The target is a lysozyme inhibitor LprI family protein from Methylomonas.

Target sequence: MVVLQFILVLFSLNAFSNECDELPTGSGIRSDCDAKSSLETAEKELDVAYKKLLEILSKSDSYKKQADDLVESQMTWMKYREQFCSIKADINGGSSSWVASSYTYCKSGMAEQQSKELNNILSNFE

Starting binder sequence: MTLIEEYEEGALKIRKSDEEEGVKLVKNYISHLLKKSKDKETREWLEILLDSFEILIKSGRKVDDDIVDLYIDFIWEVIKDEN

This is the structural model for those sequences.
């Protein structure tokens, strides 16, 4: 009985191995750590979706223009995201660490949204 | 030399090269800029641009002067705000 509950606590401790979980809940430092982790995951997913679509379009005789347009679109989107998230984070304000986490969360959310859109396009080629 | 000055020098050489030379110079120039840039956002843009160019090359697509010029314009868009 106690051994089974100890095993369940160990599973919780494994999830707790995330380095951000050591930081105070609700703190700006914890928020910044969580935001950076979220961004890294979202950008990896975005990178996969973007490259897969670009490869499909680049190999197609029919979509050569769209392949070129996709590269330009992605670069333009990256610039837009940087500018928009700076505006949003500065307006939200707060301490420098709070502004940094707001900026990073904004970038992460937009990367997740962009991945969704690219995956919607990719579904046309399944 | 600034990133802008390095871009202008490389872009001039690329525009005067044949197609195979232009492809080589674009790839090497992006890689060179990537090594020199300290700005995280610029590095991310250069990495995407390099990976995109390599995907295009590996696709078997003919990379003519128009494609080389297009990537010169992309490089400019990435670095023009870096100073």
């Amino acid at each position: 009985m106690v051994v089974l509950q100890f095993i369940l606590v160990l599973f919780s401790l494994n999830a707790f191995s995330n380095e951000c979980d050591e930081l105070p809940t609700g703190s700006g430092i914890r928020s910044d750590c969580d935001a950076k982790s979220s961004l890294e995951t979202a950008e990896k997913e975005l990178d996969v979706a973007y490259k897969k679509l670009l490869e499909i379009l680049s190999k197609s005789d029919s979509y050569k223009k769209q392949a070129d347009d996709l590269v330009e679109s992605q670069m333009t989107w990256m610039k837009y995201r940087e500018q928009f998230c700076s505006i949003k984070a500065d307006i939200n304000g707060g301490s420098s660490s709070w502004v940094a986490s707001s900026y990073t969360y904004c970038k992460s959310g937009m990367a997740e949204q962009q991945s969704k859109e690219l995956n919607n396009i990719l579904s046309n080629f399944e | 030399m600034t990133l802008i000055e390095e871009y202008e020098e490389g872009a001039l050489k690329i525009r005067k090269s044949d197609e195979e030379e232009g492809v080589k110079l674009v790839k090497n120039y992006i890689s060179h800029l990537l090594k020199k840039s300290k700005d995280k956002e610029t590095r991310e843009w250069l990495e995407i641009l390099l990976d995109s160019f390599e995907i295009l090359i590996k696709s078997g697509r003919k990379v003519d002067d128009d494609i080389v010029d297009l990537y010169i314009d992309f490089i400019w868009e990435v670095i023009k705000d870096e100073n």

All structures and outcomes here come from prediction, not from measurement.

Problem: The starting binder is the first baseline. What follows from I55M/S59L/R61Q/F74E, spanning its helix 3, helix 4 and the loop between them?

Solution: Predicted affinity decreases sharply, and the baseline stays. Originally, binder I55 and S59 rest against the target between K51 and K59, binder R61 pairs with target D68, and binder F74 covers target V71, E72 and M75. The variant cannot be placed reliably, but putting glutamate on that partly oily, partly acidic patch is one plausible cost.

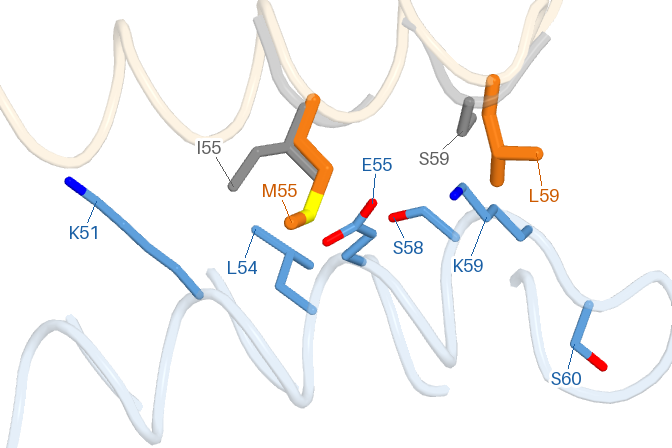
I55M/S59L overlaid on the baseline pose near target K51, L54, E55, S58 and K59, with old side chains gray, new ones orange and target residues blue. In every panel, a dashed line is a polar contact in that particular model; the text follows the consensus of the predictions, so the two can differ.

Problem: How does the binder fare with I55R/V78F, in helices 3 and 4?

Solution: The calculation strongly disfavors the pair, and it is dropped. Binder I55 lies against target K51, L54 and E55, while binder V78 only grazes target M75. No dependable pose emerges. Arginine may sit poorly beside the target's lysine and leucine, though the added bulk at binder position 78 could also matter.

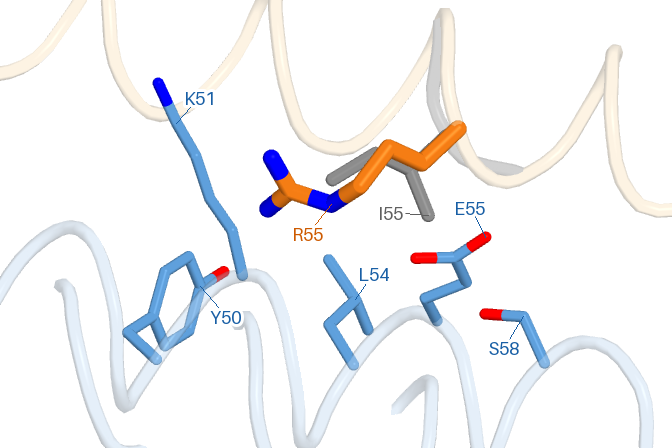
I55R overlaid on the baseline pose near target K51, L54 and E55.

Problem: What does E41Q/L49G/R61Q/L70K do, with mutations running from helix 3 to helix 4?

Solution: It is predicted to diminish binding greatly and is discarded. Binder positions 41 and 61 lose their salt bridges to target K107 and D68. Glycine gives up binder L49's contact with target M75, and binder K70 only brushes target D68, where leucine packed. A new salt bridge from binder E77 to target K79 evidently cannot compensate.

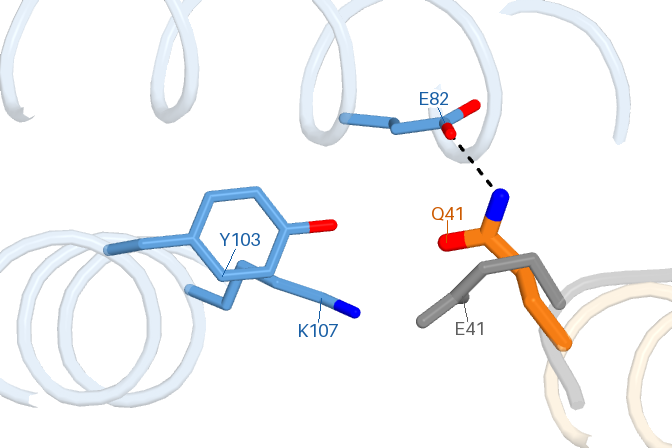
E41Q beside target E82, Y103 and K107.

Problem: What happens with W45V/S52V/K80D, which puts valines in helix 3 and reverses a charge in helix 4?

Solution: Predicted affinity decreases steeply, so the baseline stands. Binder W45 had covered target M78 and K79, and binder S52 had hydrogen-bonded to target Y50, whereas binder K80 was peripheral. The variant's placement is uncertain, but valine offers less surface than tryptophan and lacks serine's hydroxyl, and either could hurt.

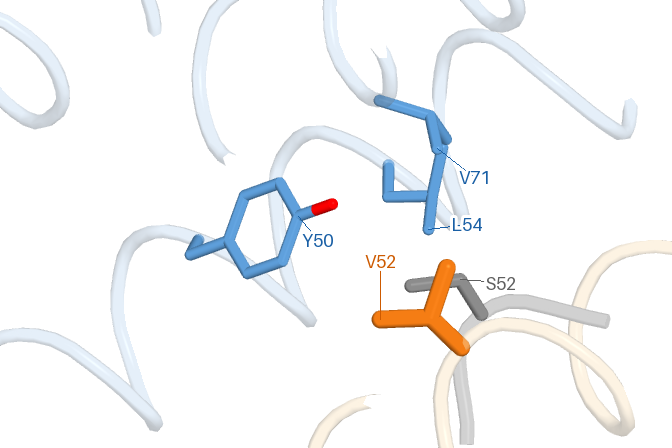
S52V beside target Y50, L54 and V71.

Problem: How does I55Y/R61D, in helix 3 and the following loop, compare with the baseline?

Solution: This step is heavily disfavored by the calculation and is set aside. Without a trustworthy pose, the reasons are tentative. Tyrosine may be too large for isoleucine's place against target L54, and aspartate would face a like charge at target D68, arginine's former partner.

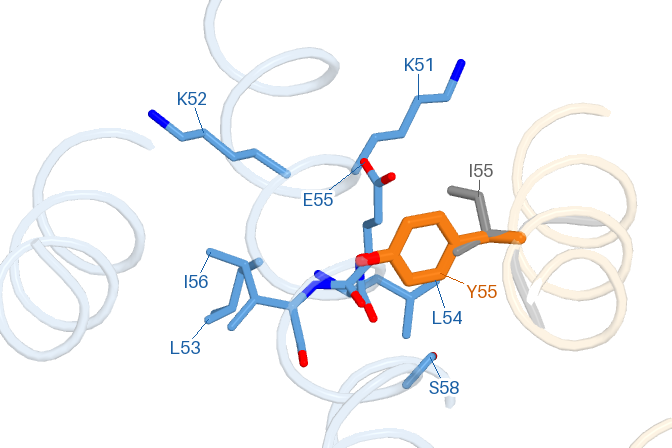
I55Y overlaid on the baseline pose near target K51, L54, E55 and S58.

Problem: What comes of L49S/D51F/L70G/D81H, in helices 3 and 4 and the binder's tail?

Solution: The mutations are predicted to diminish binding substantially, and none is kept. Binder F51 still touches target K51 but cannot form aspartate's salt bridge, and binder position 81 loses its bridge to target K79. Shrinking the two leucines removes packing against target M75 and D68. These losses seem to outweigh binder L56's new contacts with target A67 and V71.

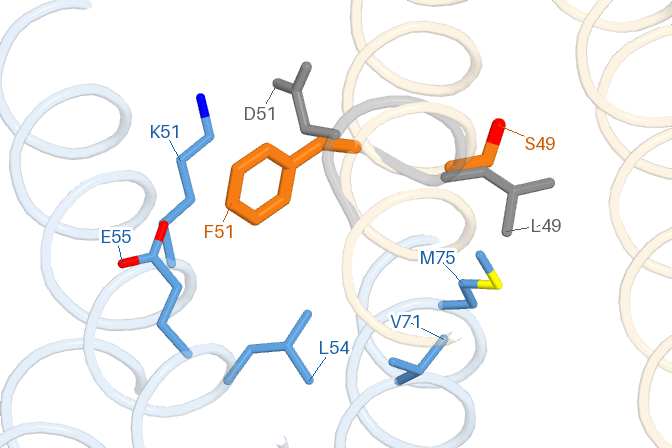
D51F/L49S near target K51, L54, V71 and M75.

Problem: What is the effect of I48F/F74L, which adds a ring to helix 3 and removes one from helix 4?

Solution: Predicted affinity increases, and this becomes the baseline. Where binder I48 packed only against target M78, phenylalanine also reaches target Y50, Q74 and M75. Binder L74 keeps target E72 and M75 but releases V71. Elsewhere, binder E77 gains a salt bridge to target K79 as binder E41 loses its own to target K107. The broad ring plausibly suits this methionine-rich patch, although neither mutation is tested alone.

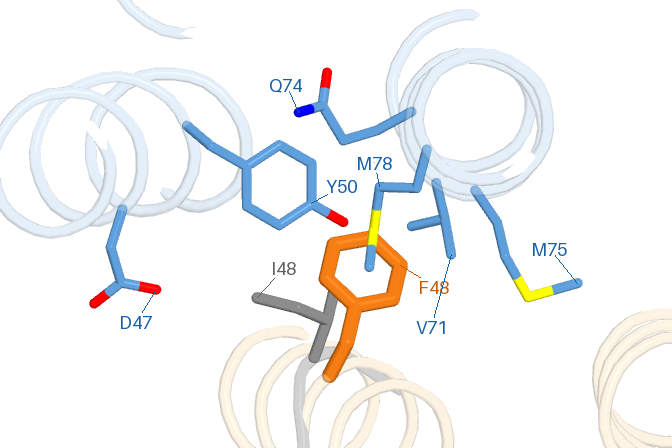
I48F among target Y50, Q74, M75 and M78.

Problem: How does this baseline respond to L49F/I55T/R61H/V78T, across helices 3 and 4 and their connecting loop?

Solution: The calculation strongly disfavors the set, leaving the baseline unchanged. No reliable pose shows what replaces the contacts of binder L49 and V78 with target M75. Threonine brings polarity to binder position 55, beside target L54, and a short, mostly neutral histidine is unlikely to preserve the bridge to target D68.

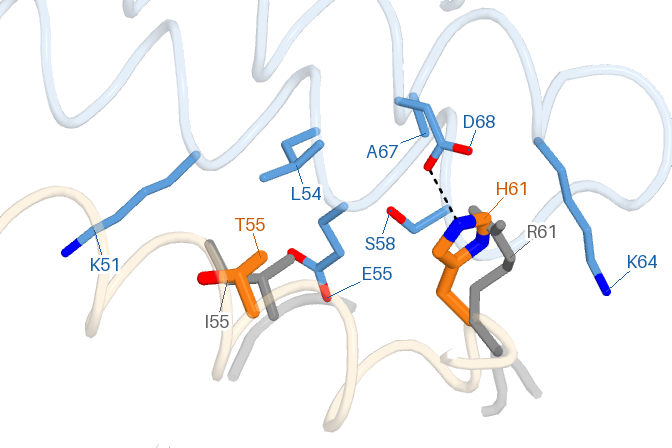
R61H/I55T near target K51, L54, E55, K64 and D68.

Problem: Where does E41D/W45F/F48R, all in helix 3, leave the design?

Solution: Predicted affinity is about the same, so the baseline is retained. Binder R48 keeps much of the ring's packing and pairs with target D47, while binder D41 bonds to target Y103 and K107. Binder F45 meets target M75 instead of M78, K79 and E82, and the salt bridge to target K79 passes from binder E77 to D81. Gains and losses appear to cancel.

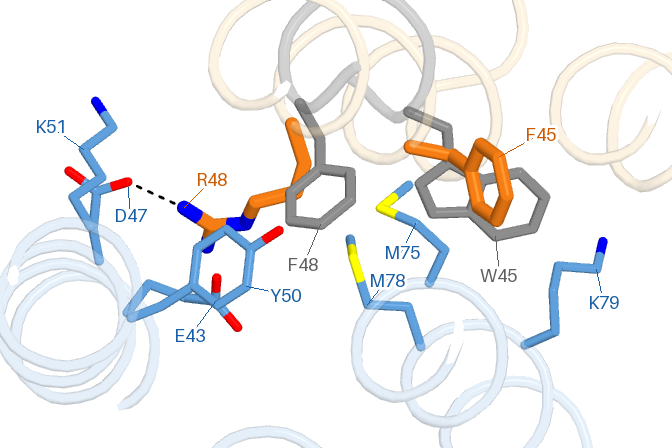
F48R/W45F near target D47, Y50, M75, M78 and K79.

Problem: What results from F48L/S59Q/E77I, in helices 3 and 4?

Solution: A large decrease in predicted affinity rules this step out. The binder shifts, and none of the new side chains holds a steady contact. Gone are binder F48's packing around target M78, binder S59's contact with target S58 and K59, and binder E77's bridge to target K79. Which mutation drives the shift is unclear.

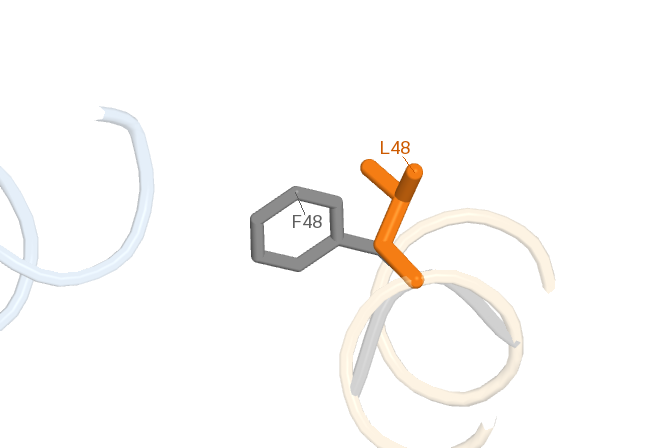
F48L with the baseline binder overlaid on the new pose, where no target residue is near enough to draw.

Problem: What does the calculation make of I55V/S59A/I67L/V78A, split between helices 3 and 4?

Solution: The combination is predicted to boost binding and becomes the baseline. Binder V55 and A59 keep their predecessors' target partners, binder L67 remains marginal, and binder A78 eases away from target M75. Meanwhile, binder W45 gains target M75 and binder L56 gains target L54. Smaller side chains may let their neighbors settle closer.

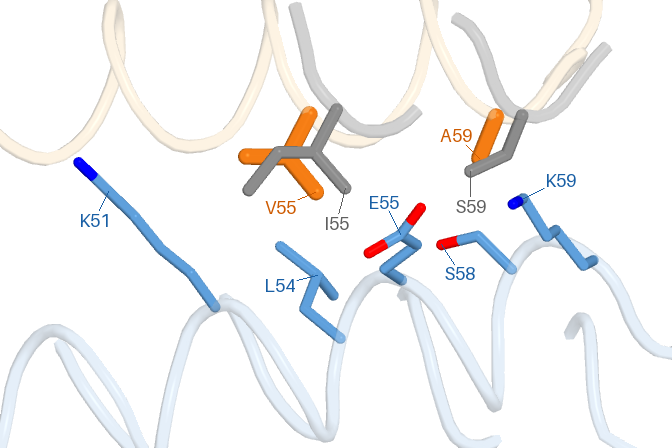
I55V/S59A against target K51, L54, E55, S58 and K59.

Problem: How does E44Q/L49R fare, making helix 3 more positive?

Solution: Predicted affinity decreases markedly, and the pair is dropped. Binder Q44 sheds a repulsion with target E82 and touches target M78, while binder R49 still meets target M75 and adds a bridge to target E72. However, binder W45 loses target M78 and binder L74 loses target M75, suggesting that this packing matters more than the new charge pair.

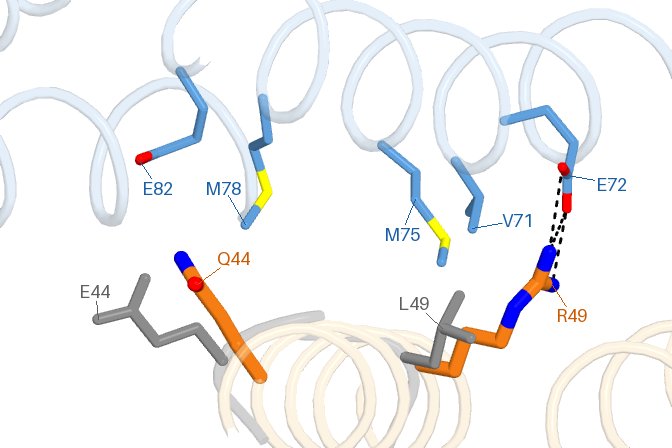
E44Q/L49R near target E72, M75, M78 and E82.

Problem: What changes with E41L/L56R, toward opposite ends of helix 3?

Solution: The calculation has no clear preference, and the baseline stays. Binder L41 touches target E82 without glutamate's repulsion. Binder R56 keeps target L54 and adds a hydrogen bond to target S58 and a salt bridge to target D68. The contacts do not explain the lack of gain.

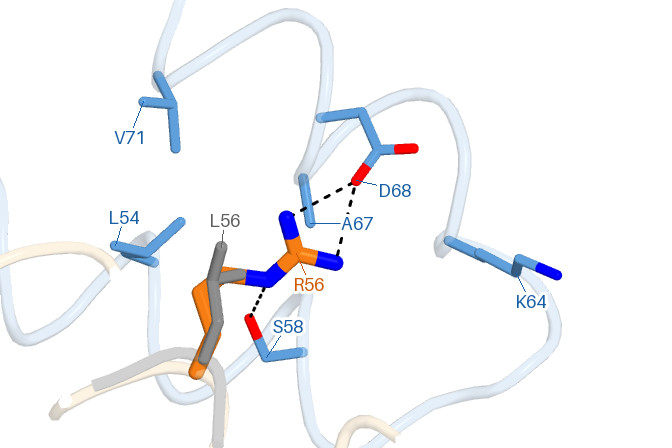
L56R among target L54, S58, A67 and D68.

Problem: What follows from E41D/S52T/A59R/R61K, along helix 3 and the next loop?

Solution: This step is predicted to diminish binding severely and is not carried forward. The variant finds no convincing pose. Threonine may crowd serine's site at target Y50, arginine may not fit where alanine met target S58 and K59, and lysine may pair less well than arginine with target D68. E41D is a weaker suspect, having appeared in a neutral step.

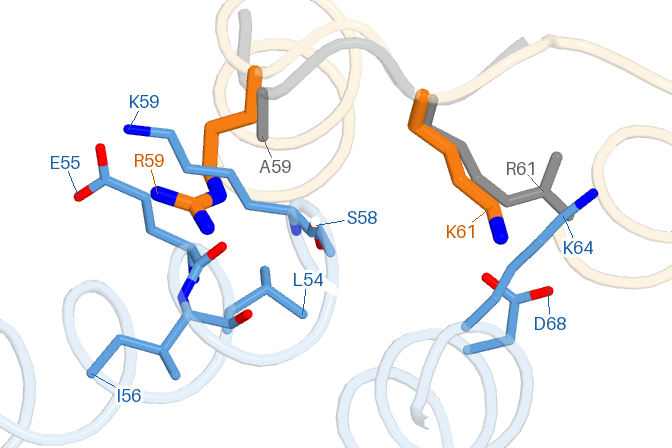
A59R/R61K overlaid on the baseline pose near target S58, K59, K64 and D68.

Problem: How does G10A/W45L/L56I, in helices 1 and 3, compare?

Solution: It is favored by the calculation and becomes the baseline. Binder L45 keeps tryptophan's contacts with target M75, M78 and K79, and binder I56 keeps target L54. Binder F48 and L74 both gain target V71, perhaps reflecting a closer fit. Binder position 10 stays off the interface, though alanine could steady its helix. The mutations' shares cannot be separated.

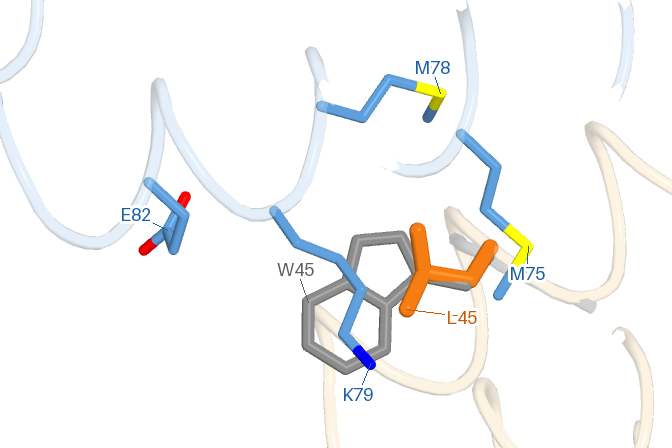
W45L beside target M75, M78, K79 and E82.

Problem: What happens with E41L/F48M/D64S/A78P, in helix 3, the loop and helix 4?

Solution: Predicted affinity decreases greatly, so the baseline holds. Binder M48 keeps most of the ring's partners but loses target V71. Binder position 64 trades a salt bridge with target K64 for a hydrogen bond to target D68, while binder R61 leaves target D68 for target D61. Proline may also distort helix 4. E41L, seen earlier in a neutral step, is less likely to be responsible.

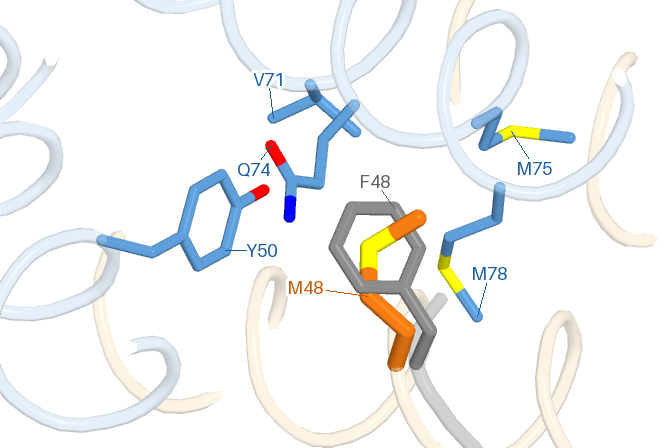
F48M among target Y50, V71, Q74, M75 and M78.

The best design carries G10A/W45L/I48F/I55V/L56I/S59A/I67L/F74L/V78A. Its interface is modelled with confidence, and the calculation favors it far above the start.

Final sequence: MTLIEEYEEAALKIRKSDEEEGVKLVKNYISHLLKKSKDKETRELLEFLLDSFEVIIKAGRKVDDDLVDLYIDLIWEAIKDEN

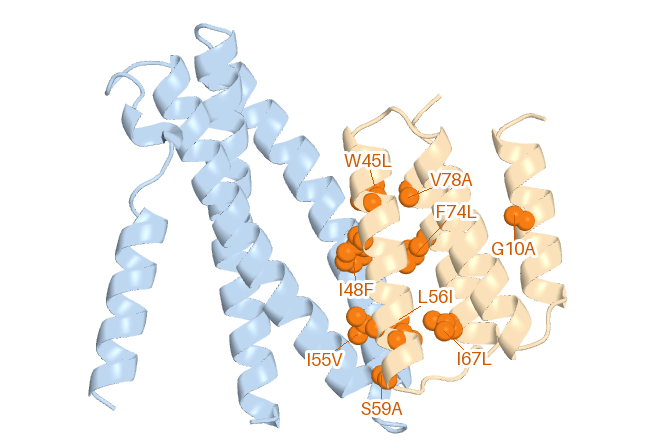
The final complex, with the target pale blue, the binder pale orange and side chains that differ from the start as orange spheres.

Against this target, the predictions favor a nonpolar face on binder helices 3 and 4 that covers target Y50, V71, M75 and M78. The favored combination is phenylalanine at binder position 48 with leucines at 45, 49 and 74, plus L70 against target D68. Toward target L54 and S58, compact residues suit the binder: valine at 55, isoleucine at 56 and alanine at 59. Polar contacts complete the site, with binder S52 hydrogen-bonding to target Y50, and binder D51, R61, D64 and E77 pairing with target K51, D68, K64 and K79, respectively.

The predictions disfavor every variant that replaces binder L49, S52, R61 or L70, puts a long, bulky or polar residue at 55, or enlarges 59. Because mutations always come in groups, these are patterns rather than isolated effects. They suggest preserving close packing on the target's methionines and the arginine bridge to its D68, and not trading either for salt bridges elsewhere.